Biochemist: The target is a 4Fe-4S dicluster domain-containing protein from a Candidatus Fraserbacteria bacterium.

Target sequence: MERYPQGDWALVLESHRCKGCELCVESCPRQVLALNERDKVVIVKLEDCIFCGLCELRCPDFAIWLEKPVVLAEVAR

Starting nanobody, numbered sequentially: QVQLQESGGGLVQAGGSLRLSCAASGQGISEYNMGWFRQAPGKEREFVALINSRYGPTYYADSVQGRFTISRDNAETTVYLQMNSLKPEDTAVYYCAAWRLNPEYGGIREHYWGQGTQVTVSS

Predicted complex (target, then binder):
């Protein structure tokens, strides 16, 4: 599991769940995502992400989602 | 709860125009991302356009860029899709969607879909 924080949000990848369906890549309005050579989703332009949530909405395998990392860390303590 | 109802679909000749409407009822939608998706027979539902929250920017799929315009009215109760220069490839059921993120924990908190409106573009 990889977390990519930017501003108040983080984009999270769980690449072992990804089956390379490309729905998140095709839906992203800012072309933030791509598939690598193993057909797994990767982040290529995090700075362009608008945190709209389309990638999470479209992913049938729960391989990509959004979090607010400060709240999770506080709850765990 | 939000309920979404699409209207404005129909049969149109290639090169023509249609304007789709998505009326929201229940609570207001001014704080939601709103979007249009479409699904042709035998294909996955694909992204067409979104408007990011109340006064946010608009974004479009490459296949419709320059031809389609998403907007919402001043009362924030209706979202429109103006479709110009229609092609047979635009034939699909068009769905309106509303969604918002959890501002405290992240992730999709709520999402709603309309029932769809058919658009058919003849050659």
């Amino acid at each position: 599991m990889e977390r990519y924080p930017q501003g108040d949000w983080a984009l999270v990848l769980e690449s072992h769940r990804c089956k390379g369906c490309e729905l998140c890549v095709e839906s992203c309005p800012r072309q933030v995502l791509a598939l690598n050579e193993r057909d797994k989703v990767v982040i290529v332009k995090l700075e362009d992400c608008i945190f709209c949530g389309l990638c999470e909405l479209r992913c049938p395998d729960f391989a990509i989602w959004l979090e607010k990392p400060v709240v999770l860390a506080e709850v765990a303590r | 709860q939000v309920q979404l109802q699409e209207s404005g679909g129909g049969l149109v000749q290639a090169g023509g125009s249609l304007r789709l409407s998505c009326a929201a009822s229940g609570q207001g939608i001014s704080e939601y991302n709103m979007g249009w998706f479409r699904q042709a027979p035998g294909k996955e539902r694909e992204f067409v356009a979104l408007i990011n929250s109340r006064y946010g920017p608009t974004y479009y799929a490459d296949s419709v860029q320059g031809r389609f315009t998403i907007s919402r009215d001043n009362a924030e109760t209706t979202v429109y899709l103006q479709m110009n220069s229609l092609k047979p490839e635009d034939t699909a059921v068009y769905y309106c969607a509303a969604w918002r993120l959890n501002p405290e924990y992240g992730g999709i908190r709520e999402h709603y879909w309309g029932q769809g409106t058919q658009v058919t573009v003849s050659s």

Structural biologist: Every structure and effect here is computed by a model, with no binding measurements behind it.

Biochemist: What does the binder mutation L101->Y do?

Structural biologist: L101, in CDR3, rests against target W9. The predicted effect is negative, and the starting nanobody remains the working design. The mutant has no reliable placement, so I can only suspect that tyrosine is too bulky there.

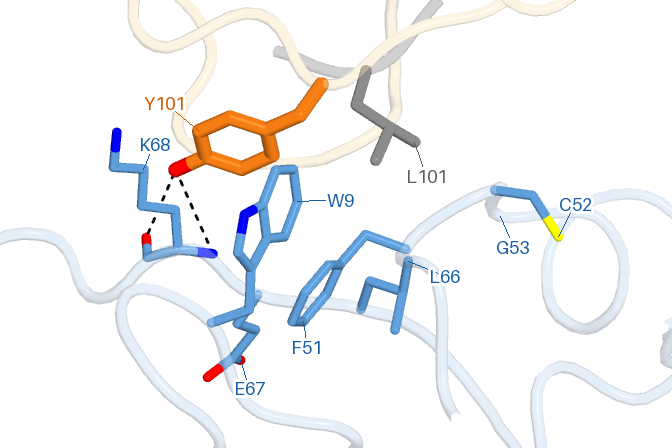
L101->Y near target W9 and L66, with the old side chain gray, the new one orange and target residues blue. Each close-up shows one of several predicted models, with close polar atoms joined by dashes; the discussion ignores those that don't recur across predictions.

Biochemist: Suppose L101->Y comes with N102->S, Y105->G and I108->V, all in CDR3.

Structural biologist: N102 grazes target W9, and Y105 pairs backbones with target K68. I108 lies against target G53 and E56, and its backbone hydrogen-bonds to E56. The set is computed to be unfavorable and is dropped. The pose is uncertain, and the added mutations cannot be judged separately.

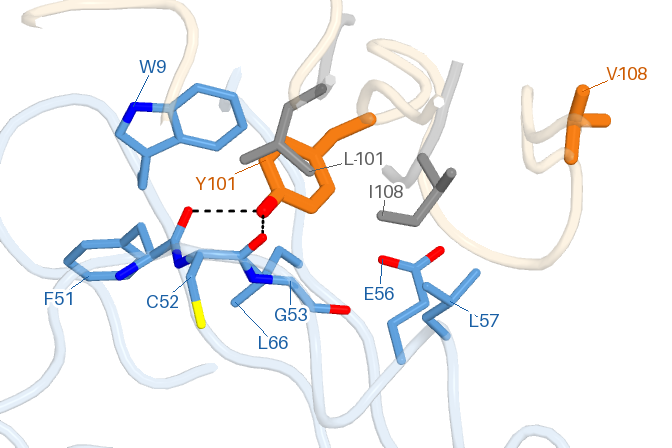
L101->Y and I108->V near target W9, G53 and E56.

Biochemist: And I108->N alone?

Structural biologist: That changes the side chain on target G53 and E56. The mutant is predicted to bind worse, so isoleucine stays. No dependable pose emerges, but a polar amide may be a poor substitute for hydrocarbon against this helix.

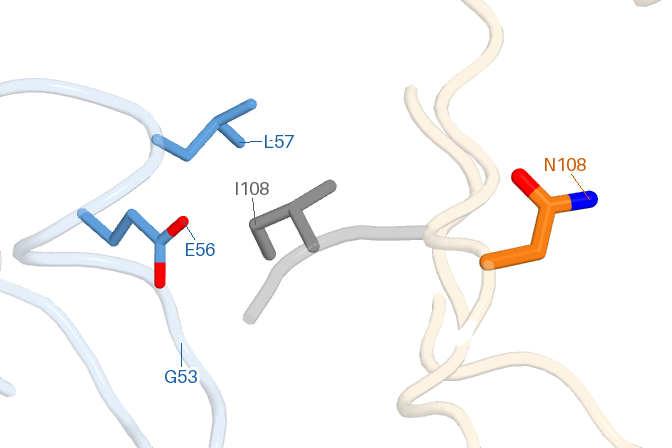
I108->N, overlaid on the earlier pose, beside target G53, E56 and L57.

Biochemist: What about Y59->L with Y105->L?

Structural biologist: Y59, in CDR2, covers target P29, R30 and I50, while Y105 has its backbone bond to target K68. The pair is inferior by the score and is discarded. Losing either ring could be responsible, since the model cannot place this mutant with confidence.

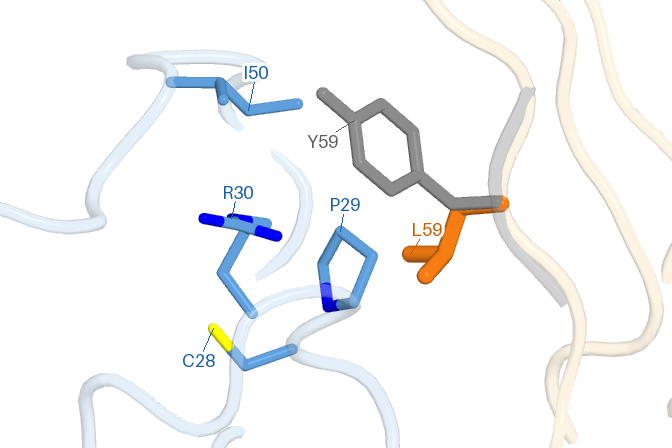
Y59->L, overlaid on the earlier pose, near target P29, R30 and I50.

Biochemist: How does N52->M fare?

Structural biologist: Binder N52, in CDR2, only brushes target I50 and C52. The mutation is expected to enhance affinity and enters the working design. Methionine settles against target C52, probably because a longer, flexible, nonpolar side chain suits this hydrophobic loop.

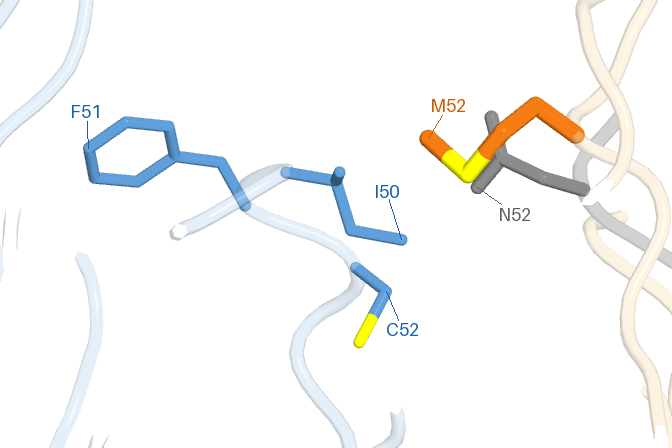
N52->M beside target I50, F51 and C52.

Biochemist: Now take E31->D, M52->H, I108->L and H111->A together.

Structural biologist: E31, in CDR1, has no lasting contact. M52 touches target C52, I108 now spans target G53, E56 and L57, and H111 in CDR3 also meets L57. The predicted effect is strongly negative, so none is kept. There is no trustworthy pose, though disturbing three packing residues at once is a plausible cause.

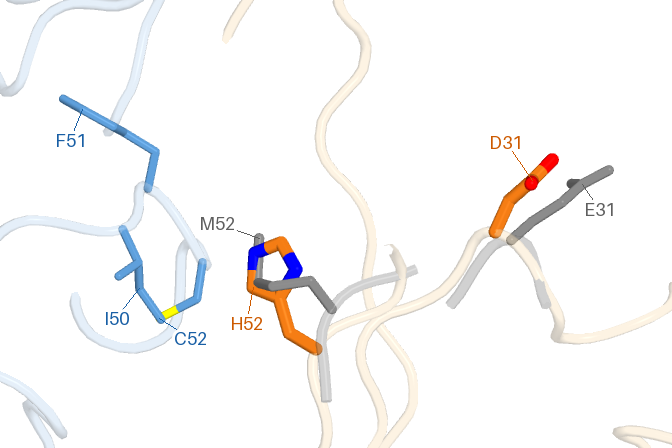
M52->H and E31->D, with target I50, F51 and C52.

Biochemist: What happens with E104->Y?

Structural biologist: E104, in CDR3, skims target K68 and V71. This mutant is superior by the score and becomes the working design. Tyrosine itself hardly reaches K68, but elsewhere binder F37 gains packing with target R58, binder L50 with target L54, and binder Y59 with target P29. The benefit may therefore be indirect.

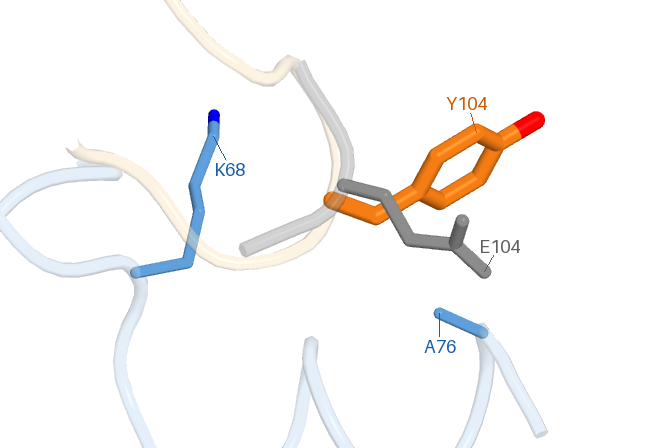
E104->Y with target K68 and A76.

Biochemist: And Y59->I?

Structural biologist: The tyrosine lies across target P29, R30 and I50. Replacing it is expected to reduce affinity sharply, so it stays. Isoleucine keeps P29 and I50 but misses R30. Although binder I108 picks up target L57, framework F37 and F47 lose target R58 and S27, respectively. The ring's reach seems to matter, which also fits the earlier mutant carrying leucine here.

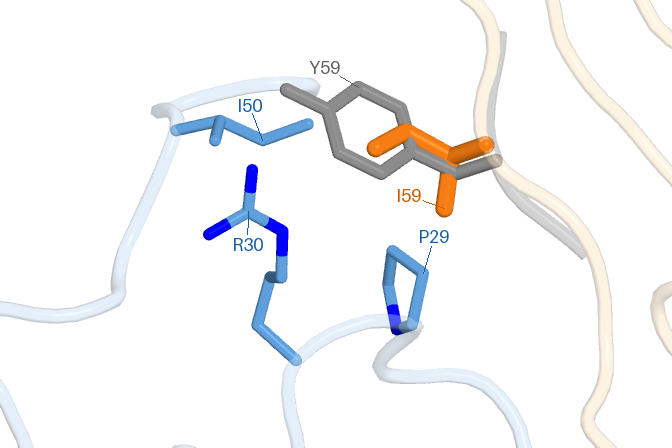
Y59->I against target P29, R30 and I50.

Biochemist: What of Y55->E with P57->D?

Structural biologist: Neither CDR2 residue makes consistent contact with the target. The pair is computed to be favorable, and both are carried forward. The new acids stay out of contact too. Binder F47 gains a backbone hydrogen bond to target E26, but like charges also approach: binder R45 nears target R58, and binder E46 nears E26. These contacts do not clearly explain the gain.

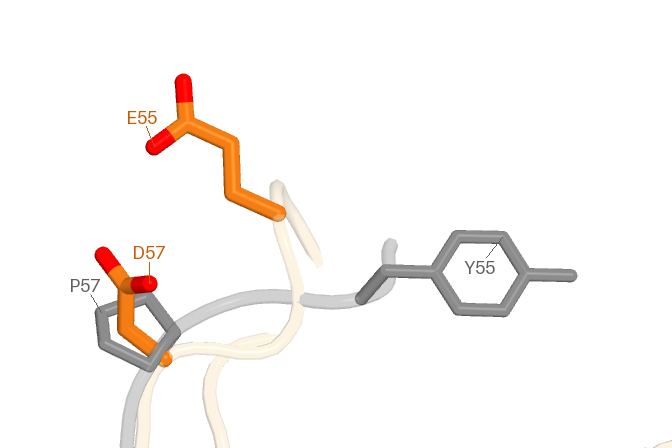
Y55->E and P57->D, with no target residue close enough to draw.

Biochemist: Consider L50->I, P103->T, G106->R and H111->F.

Structural biologist: L50, in CDR2, nestles against target P29, C52 and L54. In CDR3, the P103 backbone bonds to target K68, G106 lightly touches target W9 and L66 through K68, and H111 meets target L57. The mutant is predicted to bind much worse and is set aside. Binder I50 retains only P29, T103 loses the bond, R106 just grazes target W65, and F111 keeps L57. Binder N33 also loses its hydrogen bond to the target C52 backbone. New polar links, including a salt bridge from binder R109 to target E56, apparently cannot compensate. No single mutation can be blamed.

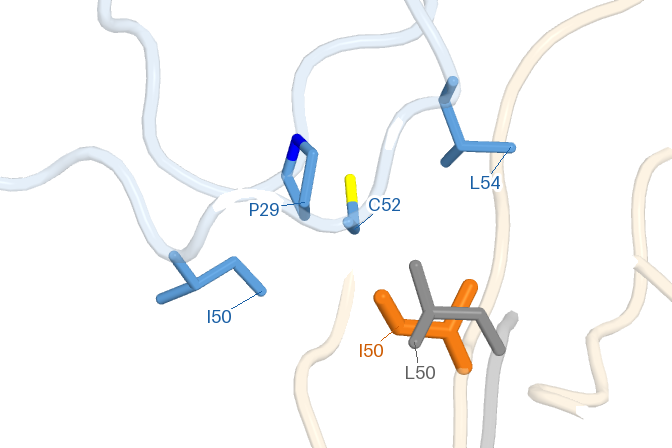
L50->I near target P29, I50, C52 and L54.

Biochemist: What does I108->S do?

Structural biologist: Isoleucine supplies packing on target G53 and E56, plus the backbone bond to E56. The predicted effect is negative, leaving the working design unchanged. Serine scarcely touches E56, and the backbone of binder G107 bonds to it instead. As with asparagine, losing nonpolar bulk is the likely cost.

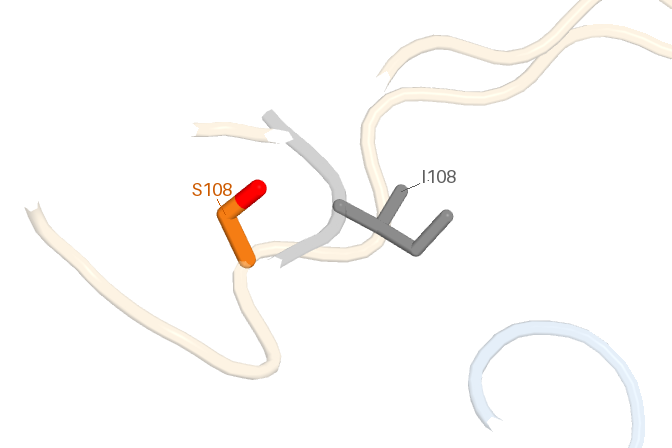
I108->S, with the old binder overlaid on the new pose and no target residue close enough to draw.

Biochemist: How about L101->I with G107->E?

Structural biologist: L101 now touches target W9 and L66, and G107 in CDR3 pairs backbones with L66. The combination is inferior by the score and is not adopted. Those contacts all survive, although the bond from binder F47 to target E26 goes. Glutamate might be unwelcome near target E56, but its effect cannot be separated from isoleucine's.

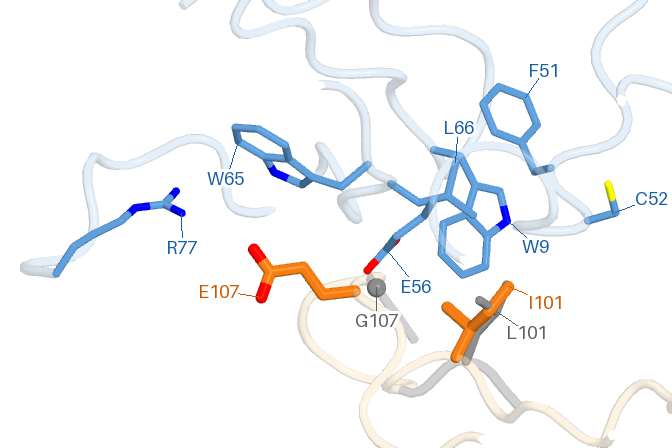
L101->I and G107->E near target W9, E56 and L66.

Biochemist: And L50->F?

Structural biologist: The leucine sits among target P29, C52 and L54. The mutation is computed to be unfavorable, so leucine remains. Phenylalanine reaches the same three residues, while the bond from binder F47 to target E26 disappears along with both like-charge approaches. Perhaps the larger ring shifts the neighboring framework.

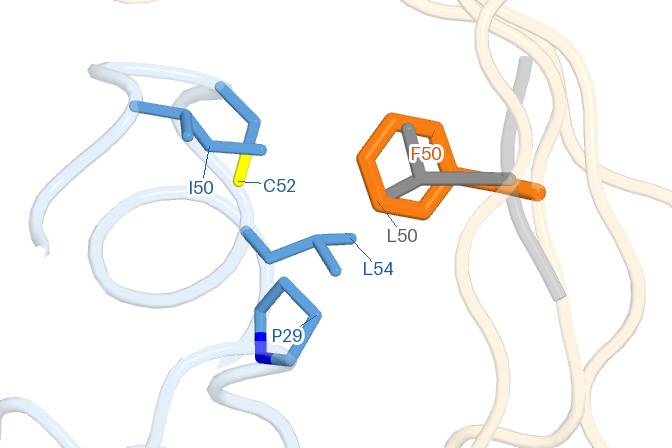
L50->F among target P29, I50, C52 and L54.

Biochemist: What comes of I29->L, M34->V, S53->W and G107->W?

Structural biologist: I29 and M34 in CDR1 and S53 in CDR2 have no persistent target contact, while G107 has its backbone bond to target L66. This mutant is predicted to bind better, and all four join the working design. The first three still make no steady contact. W107 keeps the bond and adds packing on target E67, and framework W113 gains target L57, though binder L50 loses target L54 and binder I108 loses target G53. Tryptophan covering the strand is a plausible contributor, but it is not tested alone.

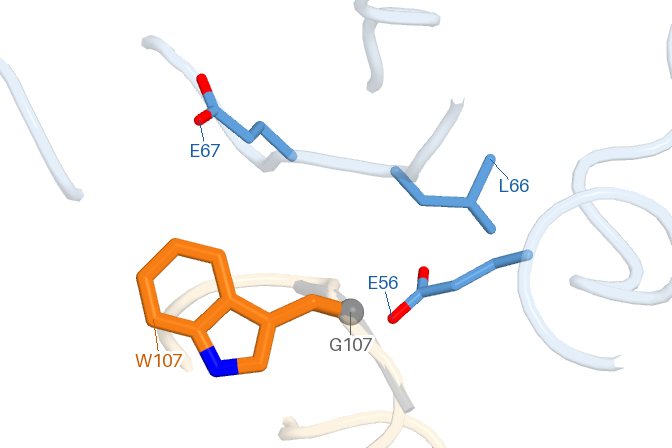
G107->W beside target E56, L66 and E67.

Biochemist: What about R109->D?

Structural biologist: R109, in CDR3, has no stable partner on the target. Reversing its charge is expected to enhance affinity, and the mutation is kept. Aspartate has no partner either, though binder F37 gains packing on target L57. An effect on loop shape or overall charge is possible, but the contacts leave the reason open.

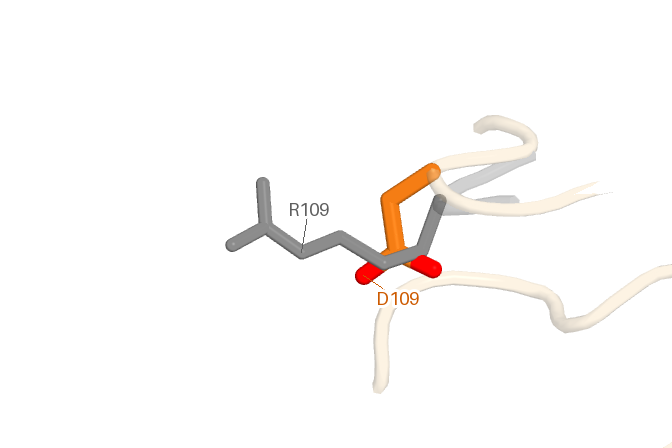
R109->D, with no target residue close enough to draw.

Biochemist: And N33->I with G106->V?

Structural biologist: N33, in CDR1, hydrogen-bonds to the target C52 backbone, and G106 skirts target W9 and L66 through K68. The pair is computed to be highly unfavorable and is rejected. I33 touches C52 but cannot make that bond, and V106 makes only glancing contacts. Despite some new packing by binder W107 and I108, binder Y105 loses its bond to K68, and binder F37 loses target L57 and R58. The missing amide, a distorted CDR3, or both could be responsible.

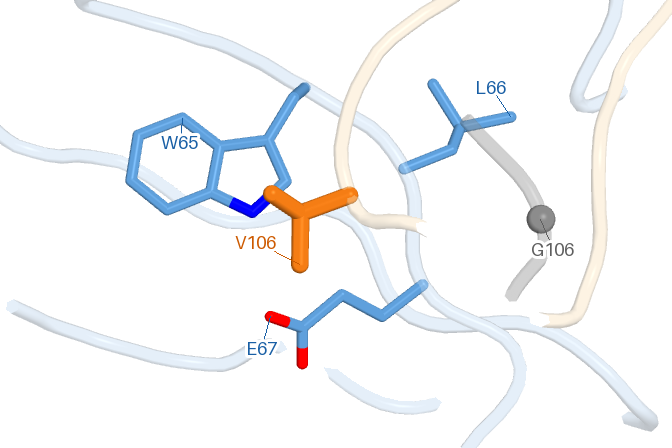
G106->V near target W65, L66 and E67, with the old binder overlaid on the new pose.

Biochemist: Which design is best overall?

Structural biologist: The one carrying I29->L, M34->V, N52->M, S53->W, Y55->E, P57->D, E104->Y, G107->W and R109->D. It is far superior to the start by the score, with a confidently predicted interface.

Final sequence: QVQLQESGGGLVQAGGSLRLSCAASGQGLSEYNVGWFRQAPGKEREFVALIMWREGDTYYADSVQGRFTISRDNAETTVYLQMNSLKPEDTAVYYCAAWRLNPYYGWIDEHYWGQGTQVTVSS

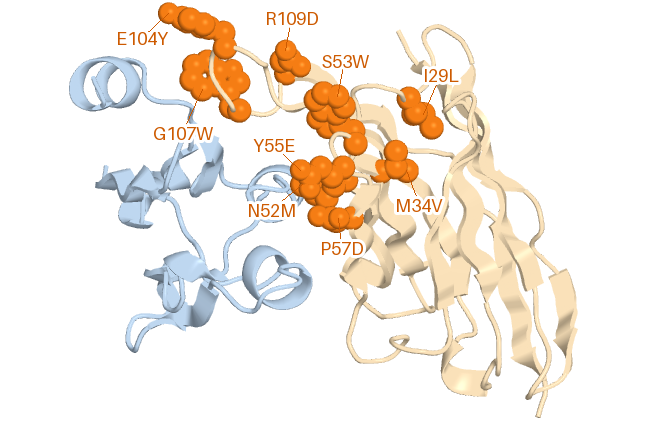
The final complex, with the target pale blue, the binder pale orange and side chains that differ from the start as orange spheres.

Biochemist: So what does this target want from a binder?

Structural biologist: The predictions favor nonpolar packing secured by hydrogen bonds to the target backbone. Binder F37, F47, W99, I108, H111 and W113 together cover target L54 and L57. Around target C52, binder L50 and M52 provide packing while N33 and W99 bond to its backbone. Binder Y59 spans target P29, R30 and I50, and binder L101 meets target W9. The backbones of binder Y105 and W107 pair with target K68 and L66, and position 107 has room for a large ring.

The predictions disfavor small or polar side chains at binder 108, a shorter aliphatic one at 59, and aromatic replacements for L50 or L101. Keeping N33 and G106 looks prudent, although they change only in combinations. Positions with little or no contact also deserve attention, since mutations at binder 104, 109, and 55 with 57 all bring predicted gains.